Client: A loop proline, ringed by antibody side chains, marks the site on this target, a helix-turn-helix transcriptional regulator from Alphaproteobacteria.

The target sequence is: MSEAALDIAAGVALLRVLANPARLRIALLLLDGERPVGQIEAALSLRQPNLSQHLGELREAGLLVARREARAVFYQVAPGRPRQLLASLRHGLEGGPAVPPAAPPPVSAPRPPRRSAAAASFAVVSPGAG

The starting antibody Fv is: VH: QVQLQQSGPRLVRPSQTLSLTCAISGDSVSRYLAYWNWIRQSPSRGLEWLGYTANFFGQRNDYAVSVKSRITVNPDTSRNQFTLQLNSVTPEDTALYYCARLDVRDMRLYWGQGTLVTVSS VL: QSALTQPASVSGSPGQSITISCTGTSSDIGGYNFVSWYQQHPDKAPKVLLYYLSNRASGVSSRFSGSKSGNTASLTISGLQAEDQADYHCSSTASNLRLVFGGGTKLTVL

Computed backbone of the complex, before any changes:
Amino acid sequence: MSEAALDIAAGVALLRVLANPARLRIALLLLDGERPVGQIEAALSLRQPNLSQHLGELREAGLLVARREARAVFYQVAPGRPRQLLASLRHGLEGGPAVPPAAPPPVSAPRPPRRSAAAASFAVVSPGAG
Amino acid sequence: QVQLQQSGPRLVRPSQTLSLTCAISGDSVSRYLAYWNWIRQSPSRGLEWLGYTANFFGQRNDYAVSVKSRITVNPDTSRNQFTLQLNSVTPEDTALYYCARLDVRDMRLYWGQGTLVTVSS
Amino acid sequence: QSALTQPASVSGSPGQSITISCTGTSSDIGGYNFVSWYQQHPDKAPKVLLYYLSNRASGVSSRFSGSKSGNTASLTISGLQAEDQADYHCSSTASNLRLVFGGGTKLTVL
Repeated sequence: MSEAALDIAAGVALLRVLANPARLRIALLLLDGERPVGQIEAALSLRQPNLSQHLGELREAGLLVARREARAVFYQVAPGRPRQLLASLRHGLEGGPAVPPAAPPPVSAPRPPRRSAAAASFAVVSPGAG
Repeated sequence: QVQLQQSGPRLVRPSQTLSLTCAISGDSVSRYLAYWNWIRQSPSRGLEWLGYTANFFGQRNDYAVSVKSRITVNPDTSRNQFTLQLNSVTPEDTALYYCARLDVRDMRLYWGQGTLVTVSS
Repeated sequence: QSALTQPASVSGSPGQSITISCTGTSSDIGGYNFVSWYQQHPDKAPKVLLYYLSNRASGVSSRFSGSKSGNTASLTISGLQAEDQADYHCSSTASNLRLVFGGGTKLTVL
């Protein structure tokens, strides 16, 4: 199957959203699971109203989704390709192995990668699927 | 705000191609991260997802395994619509067909009005 | 292709609260919260009640609420009314964005 053509302009727009320390930290944190806003605030030491603004920008870019339950608001990484993209980005930034070697590594054995969703997700990603 | 208006024939002969159109108002078929779905419903199988077309860094499609060999879903940007083509239909394809938009920013599905398609001689 | 299990029928009297279950797996409901609920009256299209587990669609009464525990999502209808008699469907859009539906539940108001 041939892959669909890459939309460069859309890719640049998404990268601009992630080119912010707070927004990148939020996106990478939420790869580990859904969290209420208070937990995000505490985990990343981000203050209101800037946290709400960053969450809104990530949601508008399609990287996060939000739900309300009672008085709490929860955020999660959006399903599908946004999640696959963020997981691949984290895997690349952490420097884990991309493909297992066919033979044992030479003198410098790789450190075990952090057992993160990013490494597992990267291995499962199917670029041609659409 | 977004509205989906379906059109297409209500009777199709076995072995022919079922073709349906979903016209979009209040949104764009090329909108980034919008997923344009076809779903059908029959008494024997209930609601059944058929497939989608979407824009995520270019056109992306995915189809249900049960129809993957016979289905095509395409956007038409110039007319702001998307289509279903289901080849080689049999009476088992008789169903109420819906188009639906899913936007991953809120994960809400917006349904068209439905089109009953009968496949018979 | 469905993996979601709903009871075939549920009944209740006006004023009662009832719950409709939707059971999947850890790879859809258990690991994710992308569950939606639809109400369908005879000869009508499905109407979205809830999406993303607990978000109510515009105009939907607060008598409808959604939650989950483990691999089971639940739709709760409080203060049951005659017009609530309908078919109820659940769906999941786990990480691959393929929609899977439950078999549907017929709610009878006694």

Consultant: That proline is P79. Every structure and binding effect here is inferred by computation, not observed. H: and L: mark the antibody's heavy and light chains, and target residues have no prefix. Numbering runs sequentially along each chain.

Client: What does H:Y32R, in CDR-H1, do?

Consultant: Predicted affinity stays about level, so the start remains the running best. Arginine lies against helix residue A10 as tyrosine does, suggesting that its carbon stem can stand in for the ring. The pose shifts: H:R60 gains a hydrogen bond to the A4 backbone and L:Y32 meets R83, while H:F57 leaves the target's L6.

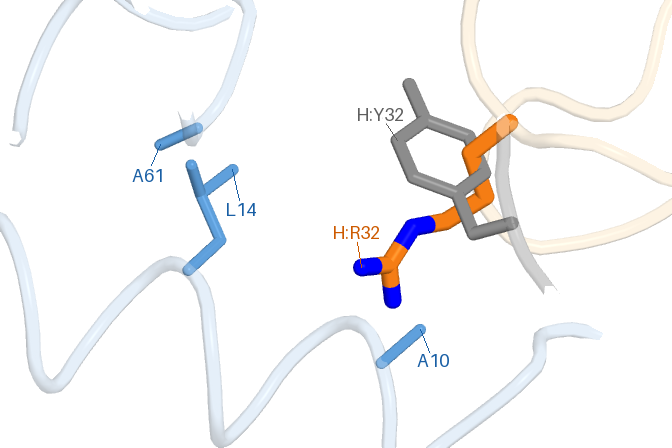
H:Y32R is shown with A10, L14 and A61, with the old side chain gray, the new one orange and target residues blue. Here and below, any dashes link polar atoms that lie close in one sampled model; some don't hold up in repeat predictions, and the text doesn't count them.

Client: What about H:R60K, in CDR-H2?

Consultant: This candidate is an equivalent predicted binder, and the mutation is not kept. H:R60 sits close to another positive charge, R81. Lysine adds packing against R81 but presumably preserves the repulsion.

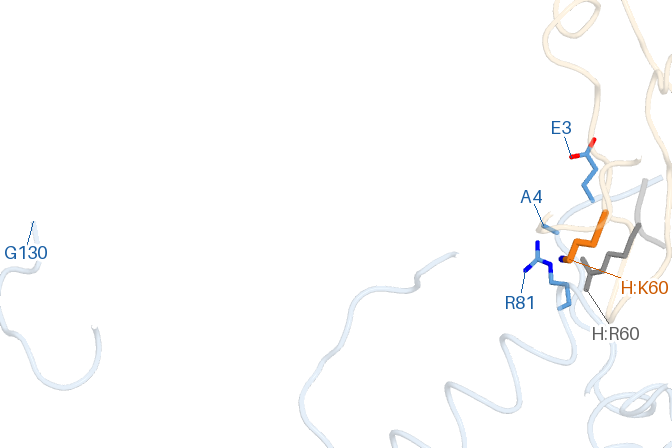
H:R60K is shown with target residues E3, A4 and R81.

Client: How does L:Y52F, in CDR-L2, fare?

Consultant: Predicted affinity falls sharply. The tyrosine covers strand residues V65, A66 and R67 and hydrogen-bonds to E34. Phenylalanine lacks only the hydroxyl, so losing that bond is the likely cause, although the candidate has no reliable pose to confirm it.

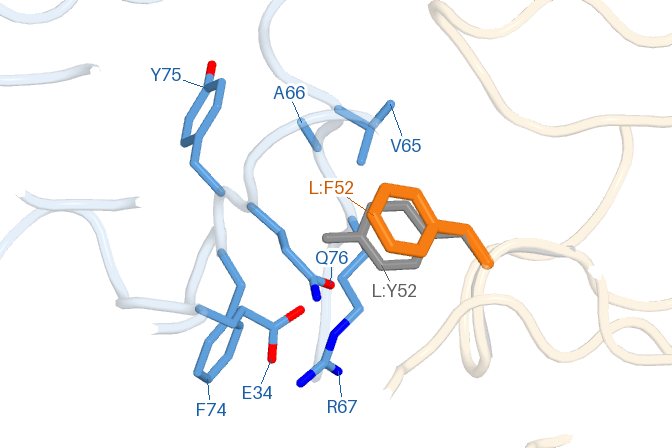
L:Y52F is overlaid on the earlier pose, beside E34, V65, A66 and R67.

Client: And L:S54K, in the same loop?

Consultant: It makes a far poorer predicted binder. Serine hydrogen-bonds to R67 and the backbone of R68. The mutant's placement is uncertain, but lysine is probably too long to reproduce those bonds, and it brings positive charge toward two arginines.

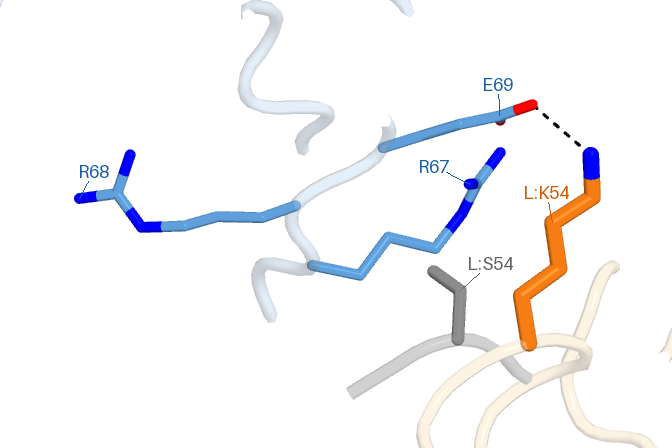
L:S54K appears with target residues R67, R68 and E69.

Client: What happens with H:F57N, in CDR-H2?

Consultant: Predicted affinity falls. The phenylalanine rests on a nonpolar patch formed by the target's L6, A10, G11 and L14. A smaller, polar asparagine would likely cover it poorly, though its own contacts cannot be assigned with confidence.

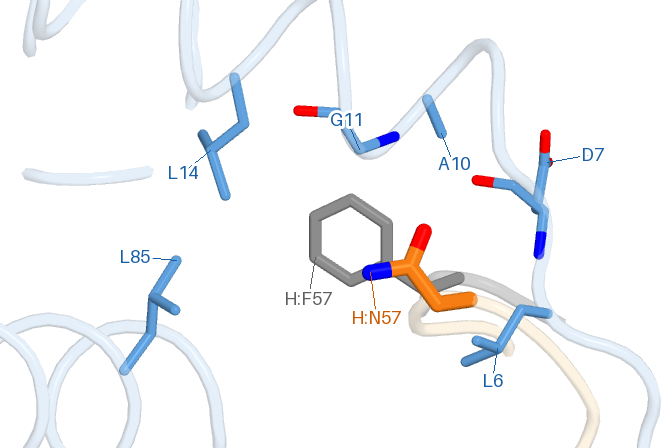
H:F57N is drawn with target residues L6, A10, G11 and L14.

Client: Where does L:L97F, in CDR-L3, land?

Consultant: Far below the running best in predicted affinity. Leucine fits against P79 and G80 in the target's loop. Phenylalanine is also hydrophobic, so its larger, rigid ring may be the trouble, but no dependable pose emerges to show a clash.

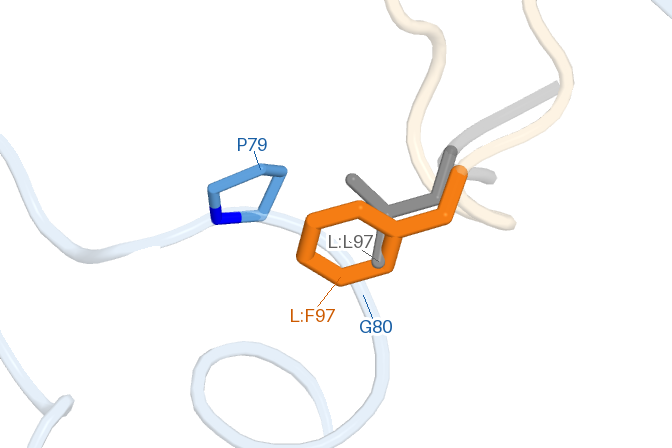
L:L97F is shown beside P79 and G80.

Client: Back in CDR-L2, what does L:S54Q give?

Consultant: Another much poorer predicted binder, again without a trustworthy pose. Glutamine is neutral, so charge alone cannot explain both results here. The shared feature is length, which suggests that the bonds to R67 and the R68 backbone need a short side chain.

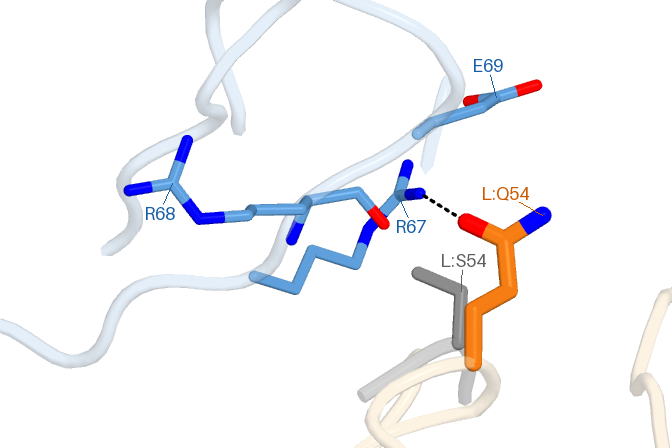
L:S54Q appears with R67, R68 and E69.

Client: How about L:F34H, in CDR-L1?

Consultant: Predicted affinity falls steeply, and the start is still the running best. Phenylalanine lies across V65, Q76 and P79. Histidine's smaller, more polar ring probably suits the valine and proline less well, though where this candidate sits is unclear.

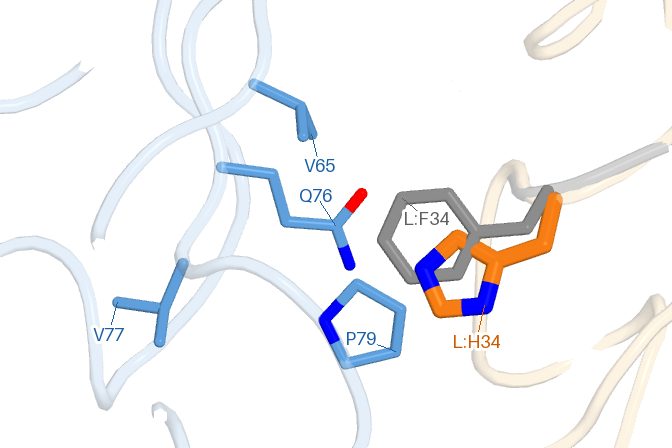
L:F34H is overlaid on the earlier pose, with V65, Q76, V77 and P79.

Client: What comes of H:R31S, in CDR-H1?

Consultant: It is a better predicted binder and becomes the running best. Neither residue keeps a stable contact with the target. Elsewhere, H:R105 gains packing on R59 while H:L33 loses G62. Shedding positive charge may help against an arginine-rich site, but the contacts offer no clear explanation.

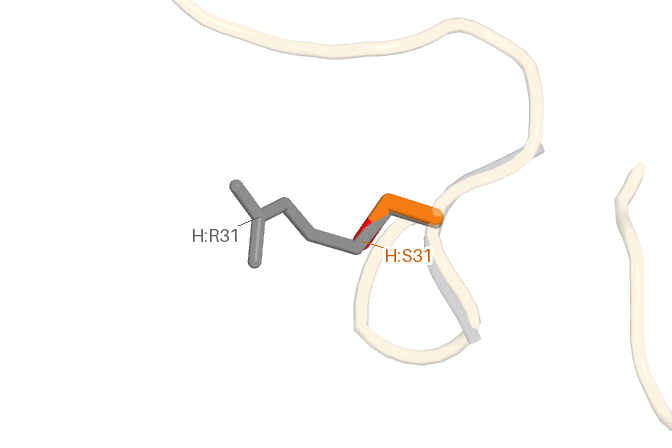
H:R31S is shown with the old binder overlaid on the new pose and no target residue near enough to draw.

Client: With that serine in place, what does H:F56M do in CDR-H2?

Consultant: Predicted affinity rises, and the mutation joins the running best. Phenylalanine touches R81 and P82, whereas methionine touches only R81. However, the pose shifts: H:N55 hydrogen-bonds to D7, and H:F57 trades the target's L6 for R81 and L85. The flexible methionine may let its neighbours settle more favorably.

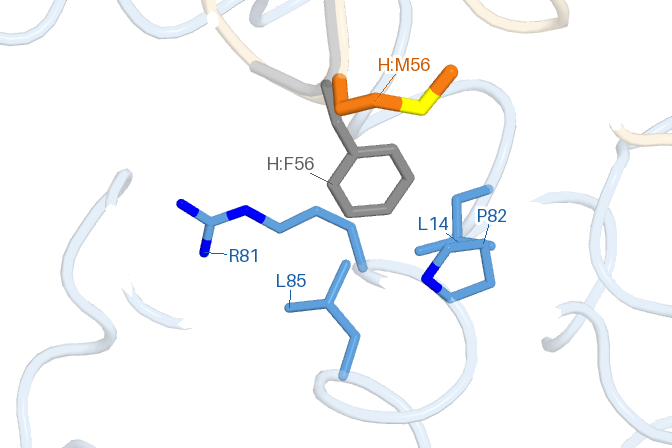
H:F56M is drawn with target residues L14, R81, P82 and L85.

Client: And L:S95R, in CDR-L3?

Consultant: That candidate is a poorer predicted binder, so serine stays. Its backbone hydrogen-bonds to the backbone of G80, whereas arginine holds no lasting contact and the pose moves. Even a backbone bond can depend on the side chain, perhaps here because a bulky one hinders close approach.

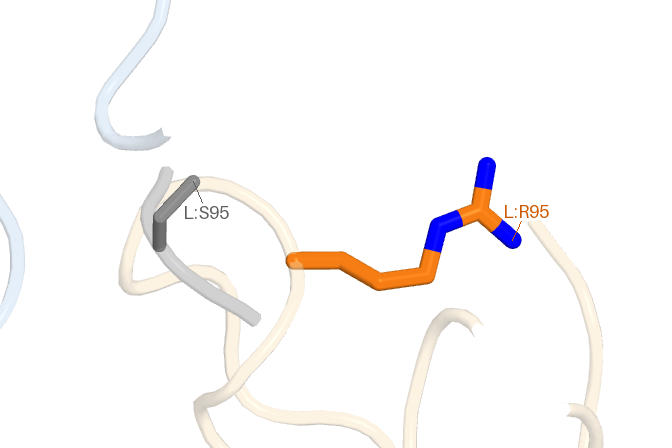
L:S95R is shown with the old binder laid onto the new pose and no target residue within drawing range.

Client: What does H:Y32R do on the current background?

Consultant: This time predicted affinity rises, giving a new running best. Both side chains still lie against A10. As the pose shifts, H:R105 in CDR-H3 forms a backbone-to-backbone hydrogen bond with A66, while H:N55 loses D7 and H:F57 loses G11. The new bond may account for the gain. Since the same mutation makes little difference to the start, its value appears to depend on H:R31S, H:F56M or both.

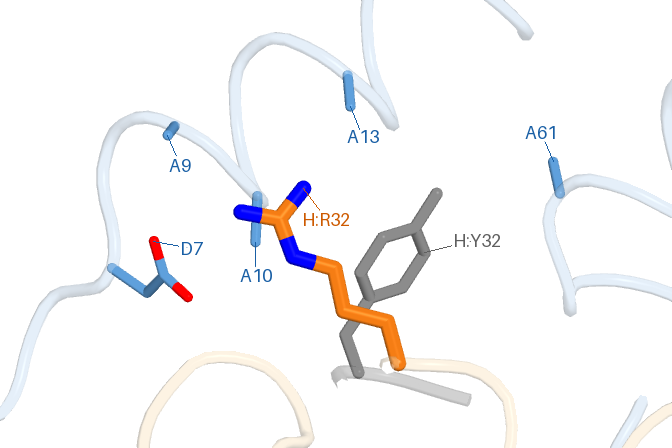
H:Y32R appears with D7, A9, A10, A13 and A61.

Client: How does H:R60W, in CDR-H2, compare?

Consultant: Predicted affinity is essentially unchanged, so arginine stays. Tryptophan keeps the packing on R81 without the like charge. H:F57 regains G11 and L:Y32 gains a backbone hydrogen bond with Q76, but the bond between H:R105 and A66 disappears. These changes may cancel out.

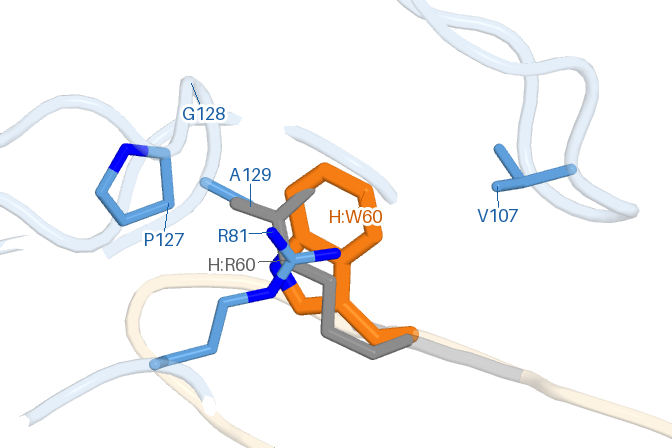
H:R60W is shown with R81, V107 and P127, the old binder overlaid on the new pose.

Client: What about L:A94K, in CDR-L3?

Consultant: It is a comparable predicted binder and is not carried forward. Alanine and lysine both merely graze P79, which may explain the tolerance. Elsewhere, L:N33 gains a hydrogen bond to Q76 while H:R105 loses its bond to A66.

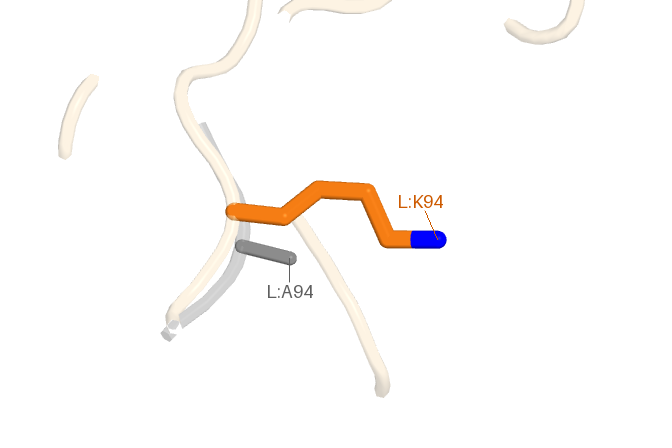
L:A94K is shown with no target residue close enough to draw.

Client: Which candidate is best overall?

Consultant: The one carrying H:R31S, H:Y32R and H:F56M, a far better predicted binder than the start, with a confidently modelled interface.

Its sequence is: VH: QVQLQQSGPRLVRPSQTLSLTCAISGDSVSSRLAYWNWIRQSPSRGLEWLGYTANMFGQRNDYAVSVKSRITVNPDTSRNQFTLQLNSVTPEDTALYYCARLDVRDMRLYWGQGTLVTVSS VL: QSALTQPASVSGSPGQSITISCTGTSSDIGGYNFVSWYQQHPDKAPKVLLYYLSNRASGVSSRFSGSKSGNTASLTISGLQAEDQADYHCSSTASNLRLVFGGGTKLTVL

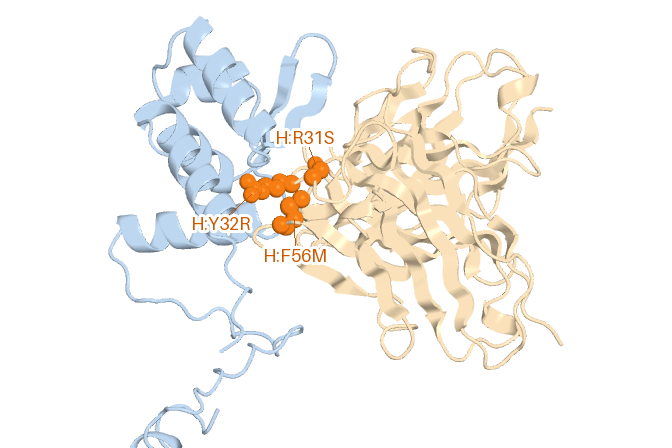
The whole final complex shows the target in pale blue, the binder in pale orange, and the H:R31S, H:Y32R and H:F56M side chains as orange spheres.

Client: So what does this target want from a binder?

Consultant: Along the target's strands, the predictions favor closely fitted hydrogen bonds from CDR-L2. That means tyrosine at L:52, whose hydroxyl can reach E34, and a short serine at L:54 for R67 and the R68 backbone. L:N55 also bonds to the strand backbone, though no candidate varies it.

Around P79 they favor nonpolar side chains of a particular shape, phenylalanine at L:34 and leucine at L:97, with a small serine at L:95 beside G80. On the helices, they favor phenylalanine at H:57 against A10, L14, R81, P82 and L85, supported by the combination of methionine at H:56, serine at H:31 and arginine at H:32. CDR-H3, also unvaried, contributes H:M107 against V65 and P79, and H:R105, which forms a salt bridge with E60 and a backbone bond with A66.

H:60 and L:94 tolerate the replacements tried. The predictions argue against long side chains at L:54 or L:95, a bulky ring at L:97, more polar residues at L:34 or H:57, and removing the hydroxyl at L:52.